Minibinder design against Trebonia pyridoxamine 5'-phosphate oxidase

Target, pyridoxamine 5'-phosphate oxidase from Trebonia (possibly one domain of it): MITWTHFTENQPALAETGRGQFYQHGLGLGFLATVRADGGPRVHPVCPVISAAGLHVLVLPGPKRGDLRRDGRYSLHSETFPPPREDDGFAVSGRATEISDAATWEIVRDQVIADFGQLWPDYERLTLFELSVANCLLTLTQPDGTFQKGPTIWKV

Starting binder, 74 residues: MSLFDKGIGIFFFLYVQIFYIGRYEIDPDEEDNEELKEFLAKTIEFLEEQLKKEDDPEVRELLEETKEIYDRLS

Folding the sequences together gives this model.
Amino acid sequence: MITWTHFTENQPALAETGRGQFYQHGLGLGFLATVRADGGPRVHPVCPVISAAGLHVLVLPGPKRGDLRRDGRYSLHSETFPPPREDDGFAVSGRATEISDAATWEIVRDQVIADFGQLWPDYERLTLFELSVANCLLTLTQPDGTFQKGPTIWKV
Amino acid sequence: MSLFDKGIGIFFFLYVQIFYIGRYEIDPDEEDNEELKEFLAKTIEFLEEQLKKEDDPEVRELLEETKEIYDRLS
């Protein structure tokens, strides 16, 4: 697995397209899949943060945080829309790693302010995870939402 | 202004988190519940302060949902 930063260095066009899919609204939005204690899936919308430090999510106390602390496997998919609307999609999978490094927290904090307009309340109570990249999938559609071509699949 | 207007990011973030947390089955024995209650208490304070500055029905709806989740964690 590689960092998102290394991914952008190795695959700049794919990474820029993928960032665009998460940042469709000028800030990050995606659907994060995690692994429950019983091995079952959990899916929850999140606001991923892409910065000079890489790809991160900030997670509230609760079941999703517990999942990632226990088993870091994740998949993150961009927002989708029904036909007849253009609906390119991007998914990235890998492992989440909890971050305690103060310099990384500061970079992500600054990006949150830039993306969201201000820092949200009780920011330091959240838990910061870096999302490493094992593979990604890009699907492309026509303006009417039909698939034009098979997906682009990339693996480390 | 709508919470979904571009550039109003903090309310978009809170909306995403708060409405989806409310759909989880809350386990009363979960150790994270107290920590989540503290986050929600700070969020309630933030939303109440915003409503003092500008009475916005979407912010009020978010406040009401946040309080409902807070109460369920007690």

All structures and effects below came from computational prediction, and none was measured.

Step 1. D27S seemed favorable to predicted binding and was kept. The binder's loop residue D27 had made no steady contact with the target, whereas S27 packed against the target's G62 and P63. A small, neutral side chain probably sat more easily against this glycine-proline loop than a carboxylate did. Binder E35 lost its packing on target R125.

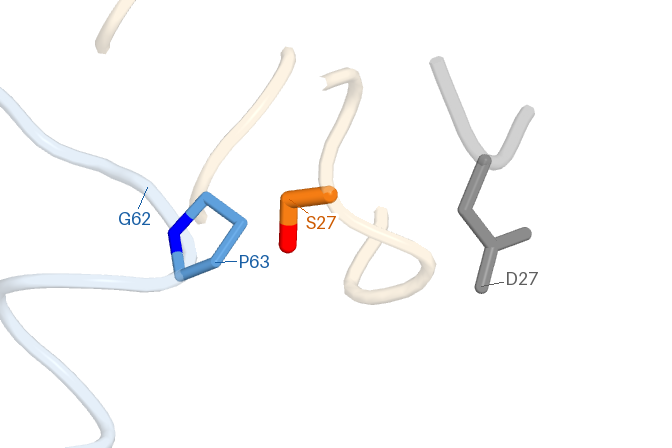
D27S by target G62 and P63, with the old binder laid onto the new pose, the old side chain gray, the new one orange and target residues blue. Dashes in these pictures mark polar contacts in a single prediction; some don't hold up in repeat predictions, and the text doesn't count them.

Step 2. With F46M in place, the binder was predicted to underperform the best design so far, so F46 stayed. In binder helix 2, F46 had packed on target Q118 and P121, but methionine reached only P121. The broad ring probably covered this loop better than a flexible chain, even though binder F39 gained contact with P121.

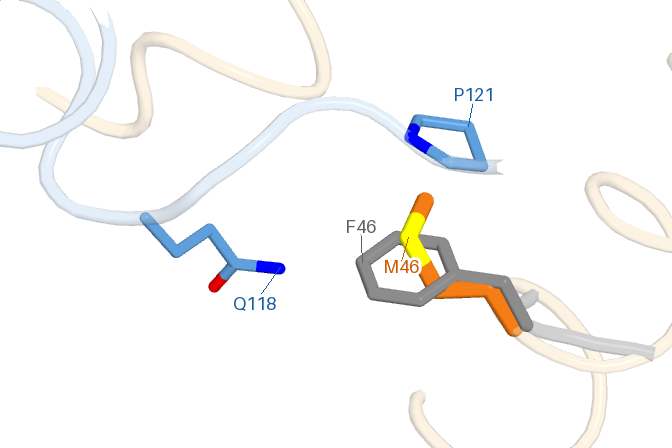
F46M with target Q118 and P121.

Step 3. For I26L+D32S+F46A, the predicted change in binding was a large decrease, and the set was dropped. Binder D32, in helix 2, had packed on target P61 and G62 and formed a salt bridge with R65; serine only grazed them. A46 kept target P121 but lost Q118, and loop residue L26 gained just a faint contact with P63. The lost charge pair and the lost ring were both plausible causes.

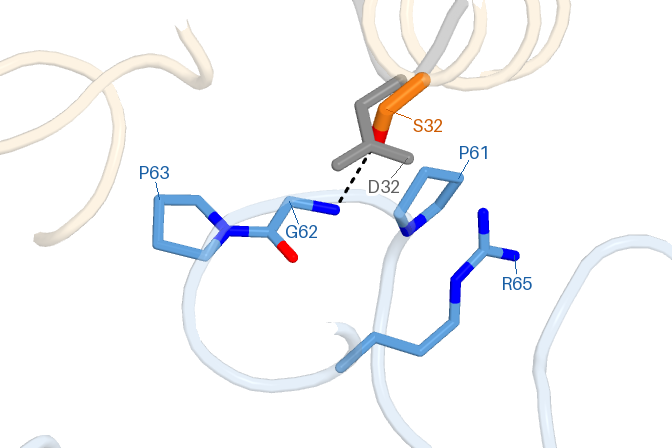
D32S with target P61, G62, P63 and R65.

Step 4. The expected effect of K42M on affinity was strongly detrimental, and it was discarded. K42, in binder helix 2, had rested against target D122, and the variant could not be placed on the target with confidence. Methionine has a similar length but no charge, which suggested that a positive group beside this aspartate mattered, although no salt bridge had been seen.

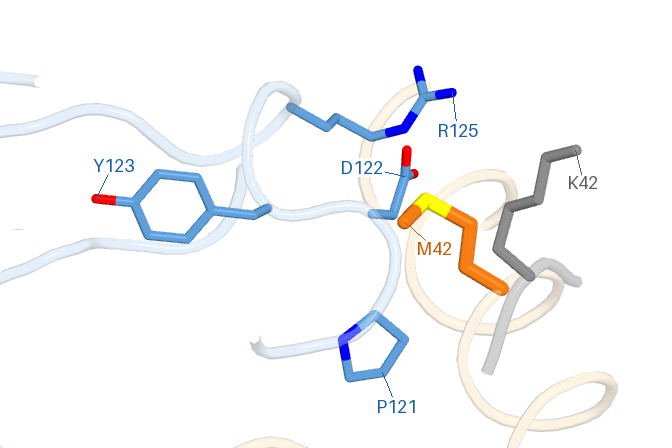
K42M laid onto the earlier design's pose, with target P121, D122, Y123 and R125.

Step 5. The F13L+L36V+E38H variant looked, in prediction, like a much worse binder than the best design so far and was set aside. In binder helix 1, L13 kept the phenylalanine's contacts with target C47, F116 and W120. In helix 2, V36 packed more closely on target P61, and H38 traded the R125 salt bridge for hydrogen bonds to D122 and R125. Binder S27, E35 and F39 lost their links to target P63, R65 and L126, respectively, so the damage may have been spread across the interface.

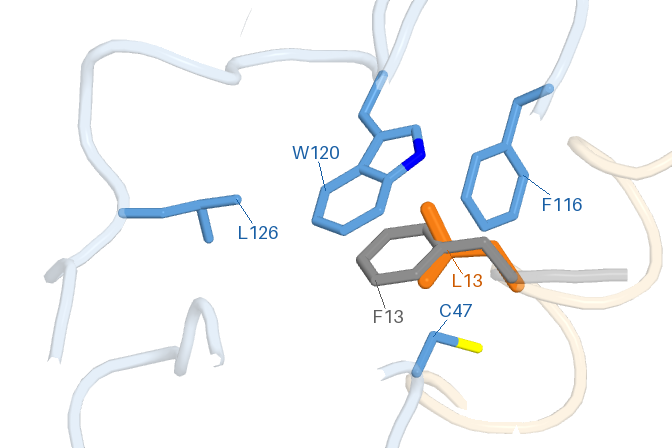
F13L with target C47, F116, W120 and L126.

Step 6. F13Y+V16M+E38R seemed inconsequential for predicted binding and was not adopted. Binder Y13 stayed against target C47, F116 and W120, and M16, also in helix 1, packed on P45 as valine had. R38 still packed on target R125 but placed a like charge beside it. Unless the other changes compensated, the salt bridge at binder position 38 contributed little.

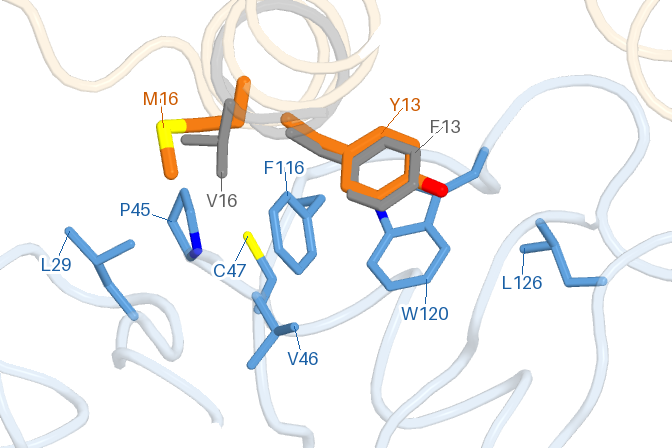
F13Y and V16M with target L29, P45, V46, C47, F116, W120 and L126.

Step 7. With I21M+F39K in place, the binder was predicted to fall far short of the best design so far, and neither change was kept. Binder I21, in helix 1, had packed on target L60, and F39 on L60, D122 and L126. No reliable binding pose emerged for the variant. Putting a charge between two leucines was the likelier cause, though it was not tested alone.

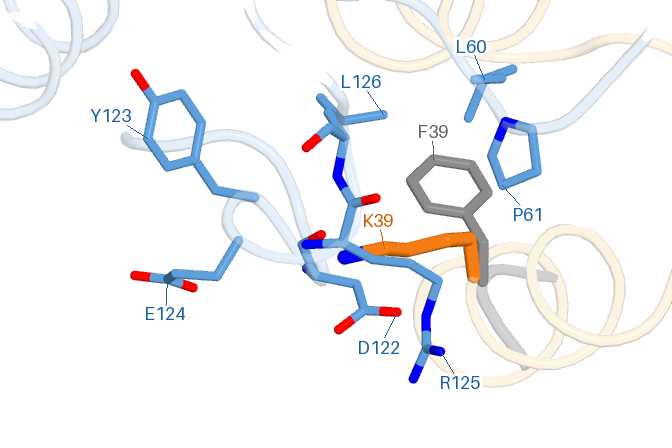
F39K laid onto the earlier design's pose, with target L60, P61, D122, Y123, E124, R125 and L126.

Step 8. For E38Q, the predicted change in binding was essentially nil, and E38 stayed. Glutamine lost the salt bridge with target R125 but still packed against it. This single change supported the inference from step 6 that the negative charge here was dispensable.

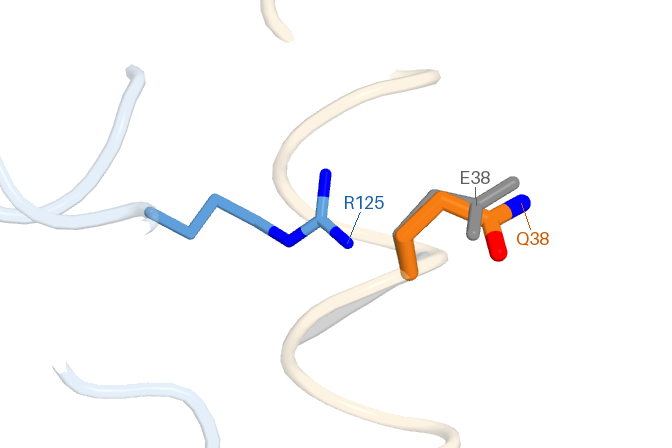
E38Q with target R125.

Step 9. The expected effect of I10V+I21D on affinity was beneficial, and both changes were carried forward. In binder helix 1, V10 kept target Q118 and W120 while losing P121. D21 still packed on target L60 and added a salt bridge with K64, and binder E25 gained one with target R36. The new charge pairs may have outweighed the lost packing, but neither change was isolated.

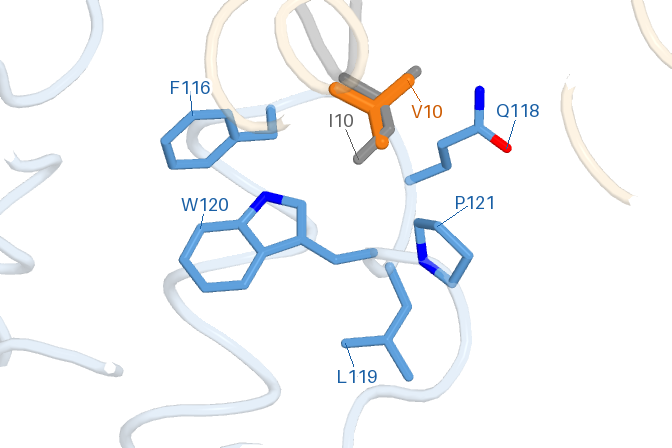
I10V with target F116, Q118, L119, W120 and P121.

Step 10. The F12L+F39E variant looked like a far weaker predicted binder than the best design so far and was rejected. Binder F12, in helix 1, had covered target L27, L29 and C47, while F39 lay against L60 and D122. The variant's placement on the target was uncertain. Glutamate beside a leucine and an aspartate was probably a poor fit, and the smaller L12 may have added to the loss.

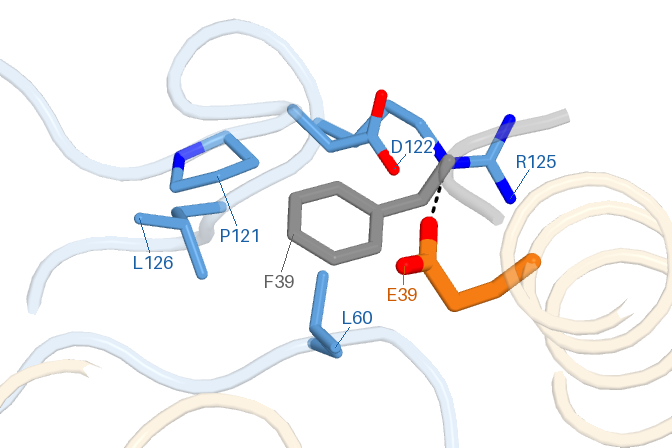
F39E with target L60, P121, D122, R125 and L126.

Step 11. Y20F+F39V+F46Y seemed unfavorable to predicted binding and was dropped. In binder helix 1, F20 kept target P45 but lost H44. V39 held target L60 and exchanged D122 for R125, while Y46 kept P121 and hydrogen-bonded to Q118 instead of packing on it. Binder G9 also lost its backbone hydrogen bond with target F116, and D32 its packing on P61. Unlike the variants with a charge at position 39, this one retained a pose, hinting that nonpolar character helped there.

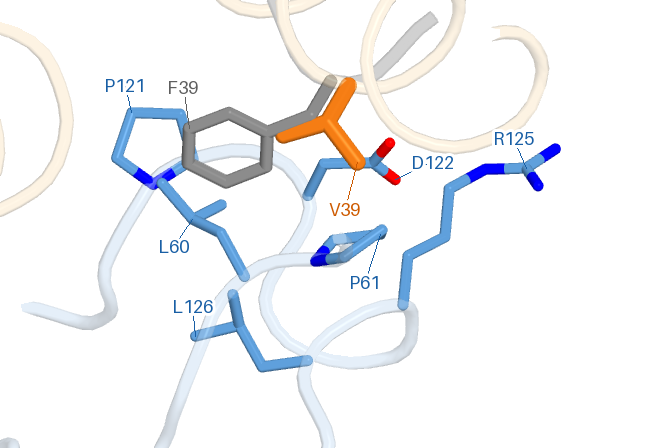
F39V with target L60, P61, P121, D122, R125 and L126.

Step 12. With F13D+E38D in place, the binder was expected to underperform the best design so far, so the pair was discarded. Binder F13 had sat among target C47, F116, W120 and L126, whereas aspartate touched only C47. D38 kept the R125 salt bridge but not the packing. Binder L14 gained target W120 and Q17 gained hydrogen bonds to the L58 and L60 backbone, but binder F12 lost L27 and F46 lost Q118. A short, charged side chain in a hydrophobic pocket was the likeliest cost.

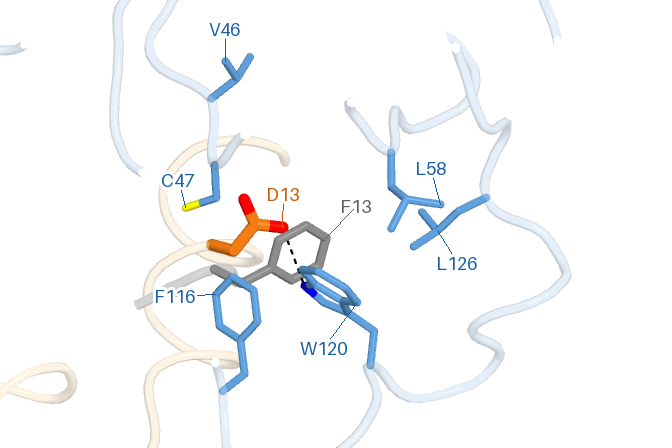
F13D with target V46, C47, L58, F116, W120 and L126.

Step 13. For F4Q+R23K+E25D, the predicted change in binding was an increase, and all three were kept. The binder's loop residue D25 retained the salt bridge with target R42 and the hydrogen bond to H44, lost R36, and shifted its packing from R42 to H44. Near the binder's N terminus, Q4 only brushed target H25, where F4 had packed, and L3 took up that contact. Binder position 23, in helix 1, had no steady contact either way, and G9 lost its hydrogen bond with target F116. These exchanges did not clearly explain the gain.

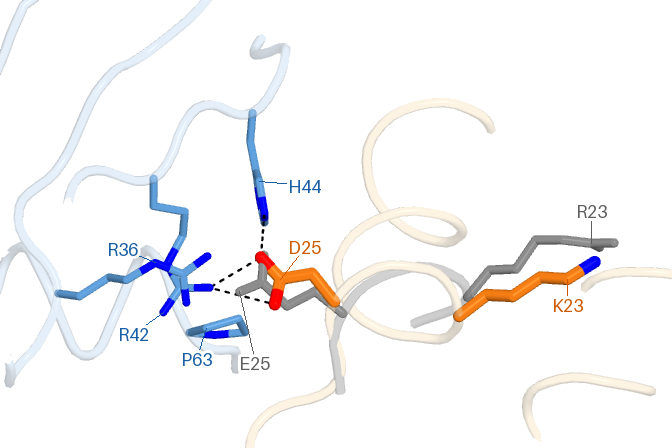
E25D and R23K with target R36, R42, H44 and P63.

Step 14. The expected effect of E38F on affinity was strongly detrimental, and E38 again stayed. Phenylalanine packed on target R125 without a salt bridge, but so had the harmless glutamine, so the contacts did not account for the loss. A rigid ring may suit this spot less than a long, flexible polar chain.

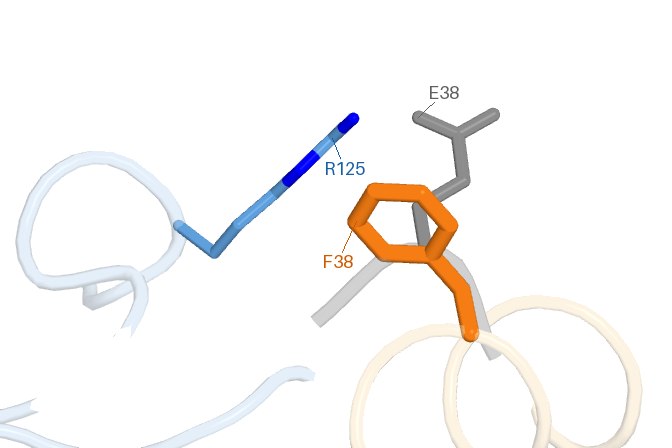
E38F with target R125.

Step 15. The F12M+E35D variant looked, by prediction, like a worse binder than the best design so far and was not retained. Binder M12 only skimmed target L29, where phenylalanine had covered L27, L29 and C47. In helix 2, D35 still packed on target P61, but its salt bridge moved from R65 to R125. Either the thinner hydrophobic cover or the switch of arginine could have been responsible.

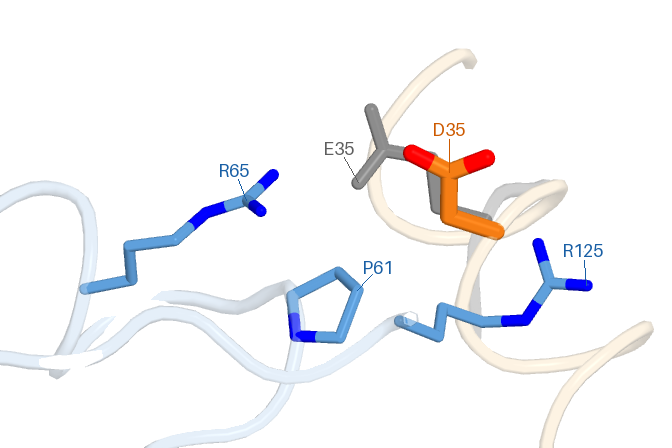
E35D with target P61, R65 and R125.

Step 16. V16L+T43S seemed favorable to predicted binding, and both changes were adopted. Binder L16 packed on target P45 as valine had, and S43 in helix 2, like threonine, made only marginal contact with P121. Binder Q4 gained target G26, while F12 lost L27 and C47, and F13 lost F116. Leucine may have filled the space over P45 better, but the contacts offered no clear explanation.

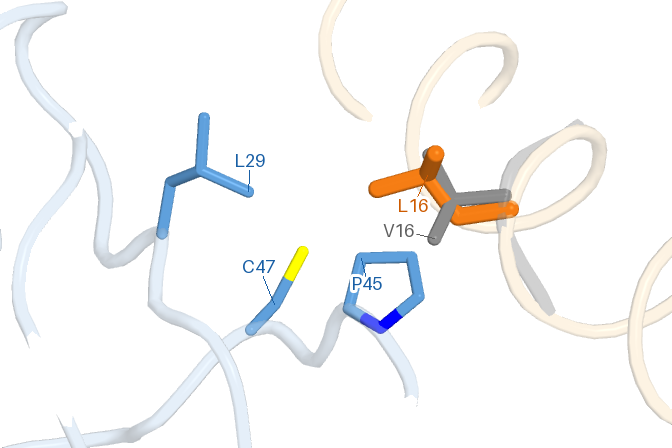
V16L with target L29, P45 and C47.

Step 17. With E35D+F46M in place, the binder was predicted to trail the best design so far, and the pair was dropped. Binder D35 again swapped target R65 for R125, and M46 again kept P121 but lost Q118. Binder F12 regained target L27 and F39 picked up P121. F46M had been unfavorable alone in step 2, so the result could not be pinned on E35D.

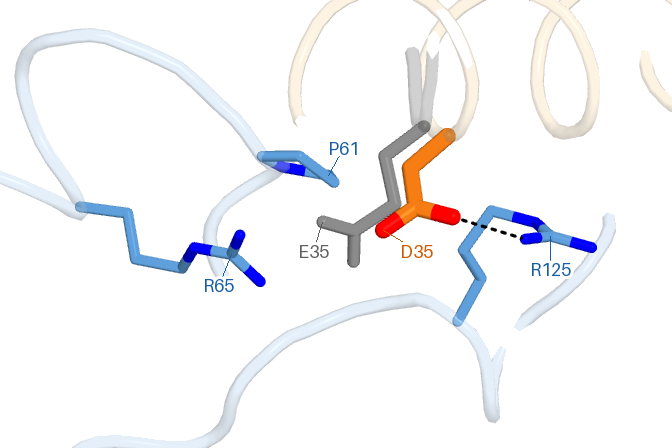
E35D with target P61, R65 and R125.

The best design overall came from step 16 and carried F4Q+I10V+V16L+I21D+R23K+E25D+D27S+T43S. It had a confidently modelled interface and was predicted to bind far better than the starting binder.

Final binder: MSLQDKGIGVFFFLYLQIFYDGKYDISPDEEDNEELKEFLAKSIEFLEEQLKKEDDPEVRELLEETKEIYDRLS

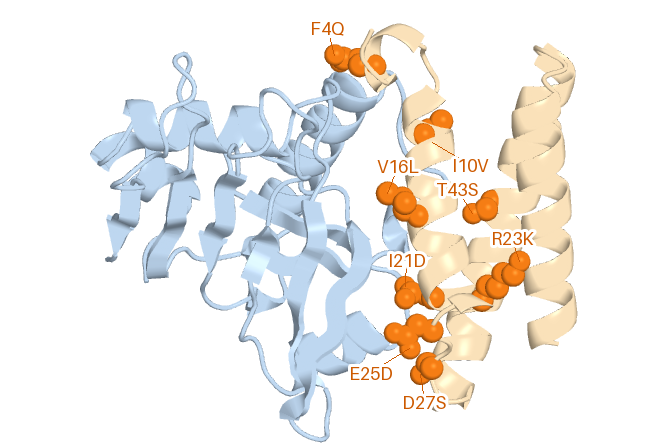
The final complex, with the target pale blue, the binder pale orange and side chains that differ from the start as orange spheres.

The predictions favored an aromatic core on the binder: F12 on target L29, F13 against C47 and W120, Y20 over H44 and P45, F39 against L60 and L126, and F46 across Q118 and P121. Only position 46 was tested alone, and tyrosine appeared tolerable at 13. Binder V10 on target W120 and L16 on P45 supplied aliphatic packing, and a small neutral S27 suited the target's G62 and P63.

Around that core, the favored design paired binder acids with target bases: D21 with K64, D25 with R42, and D32 and E35 with R65. Binder K42 beside target D122 was especially sensitive to replacement by methionine. Binder position 38, against target R125, appeared to accept long polar side chains regardless of charge. The predictions argued against a ring at 38, an uncharged residue at 42, methionine at 46 and, on the evidence of combined changes, smaller or non-aromatic side chains at 12 and a charge at 13 or 39.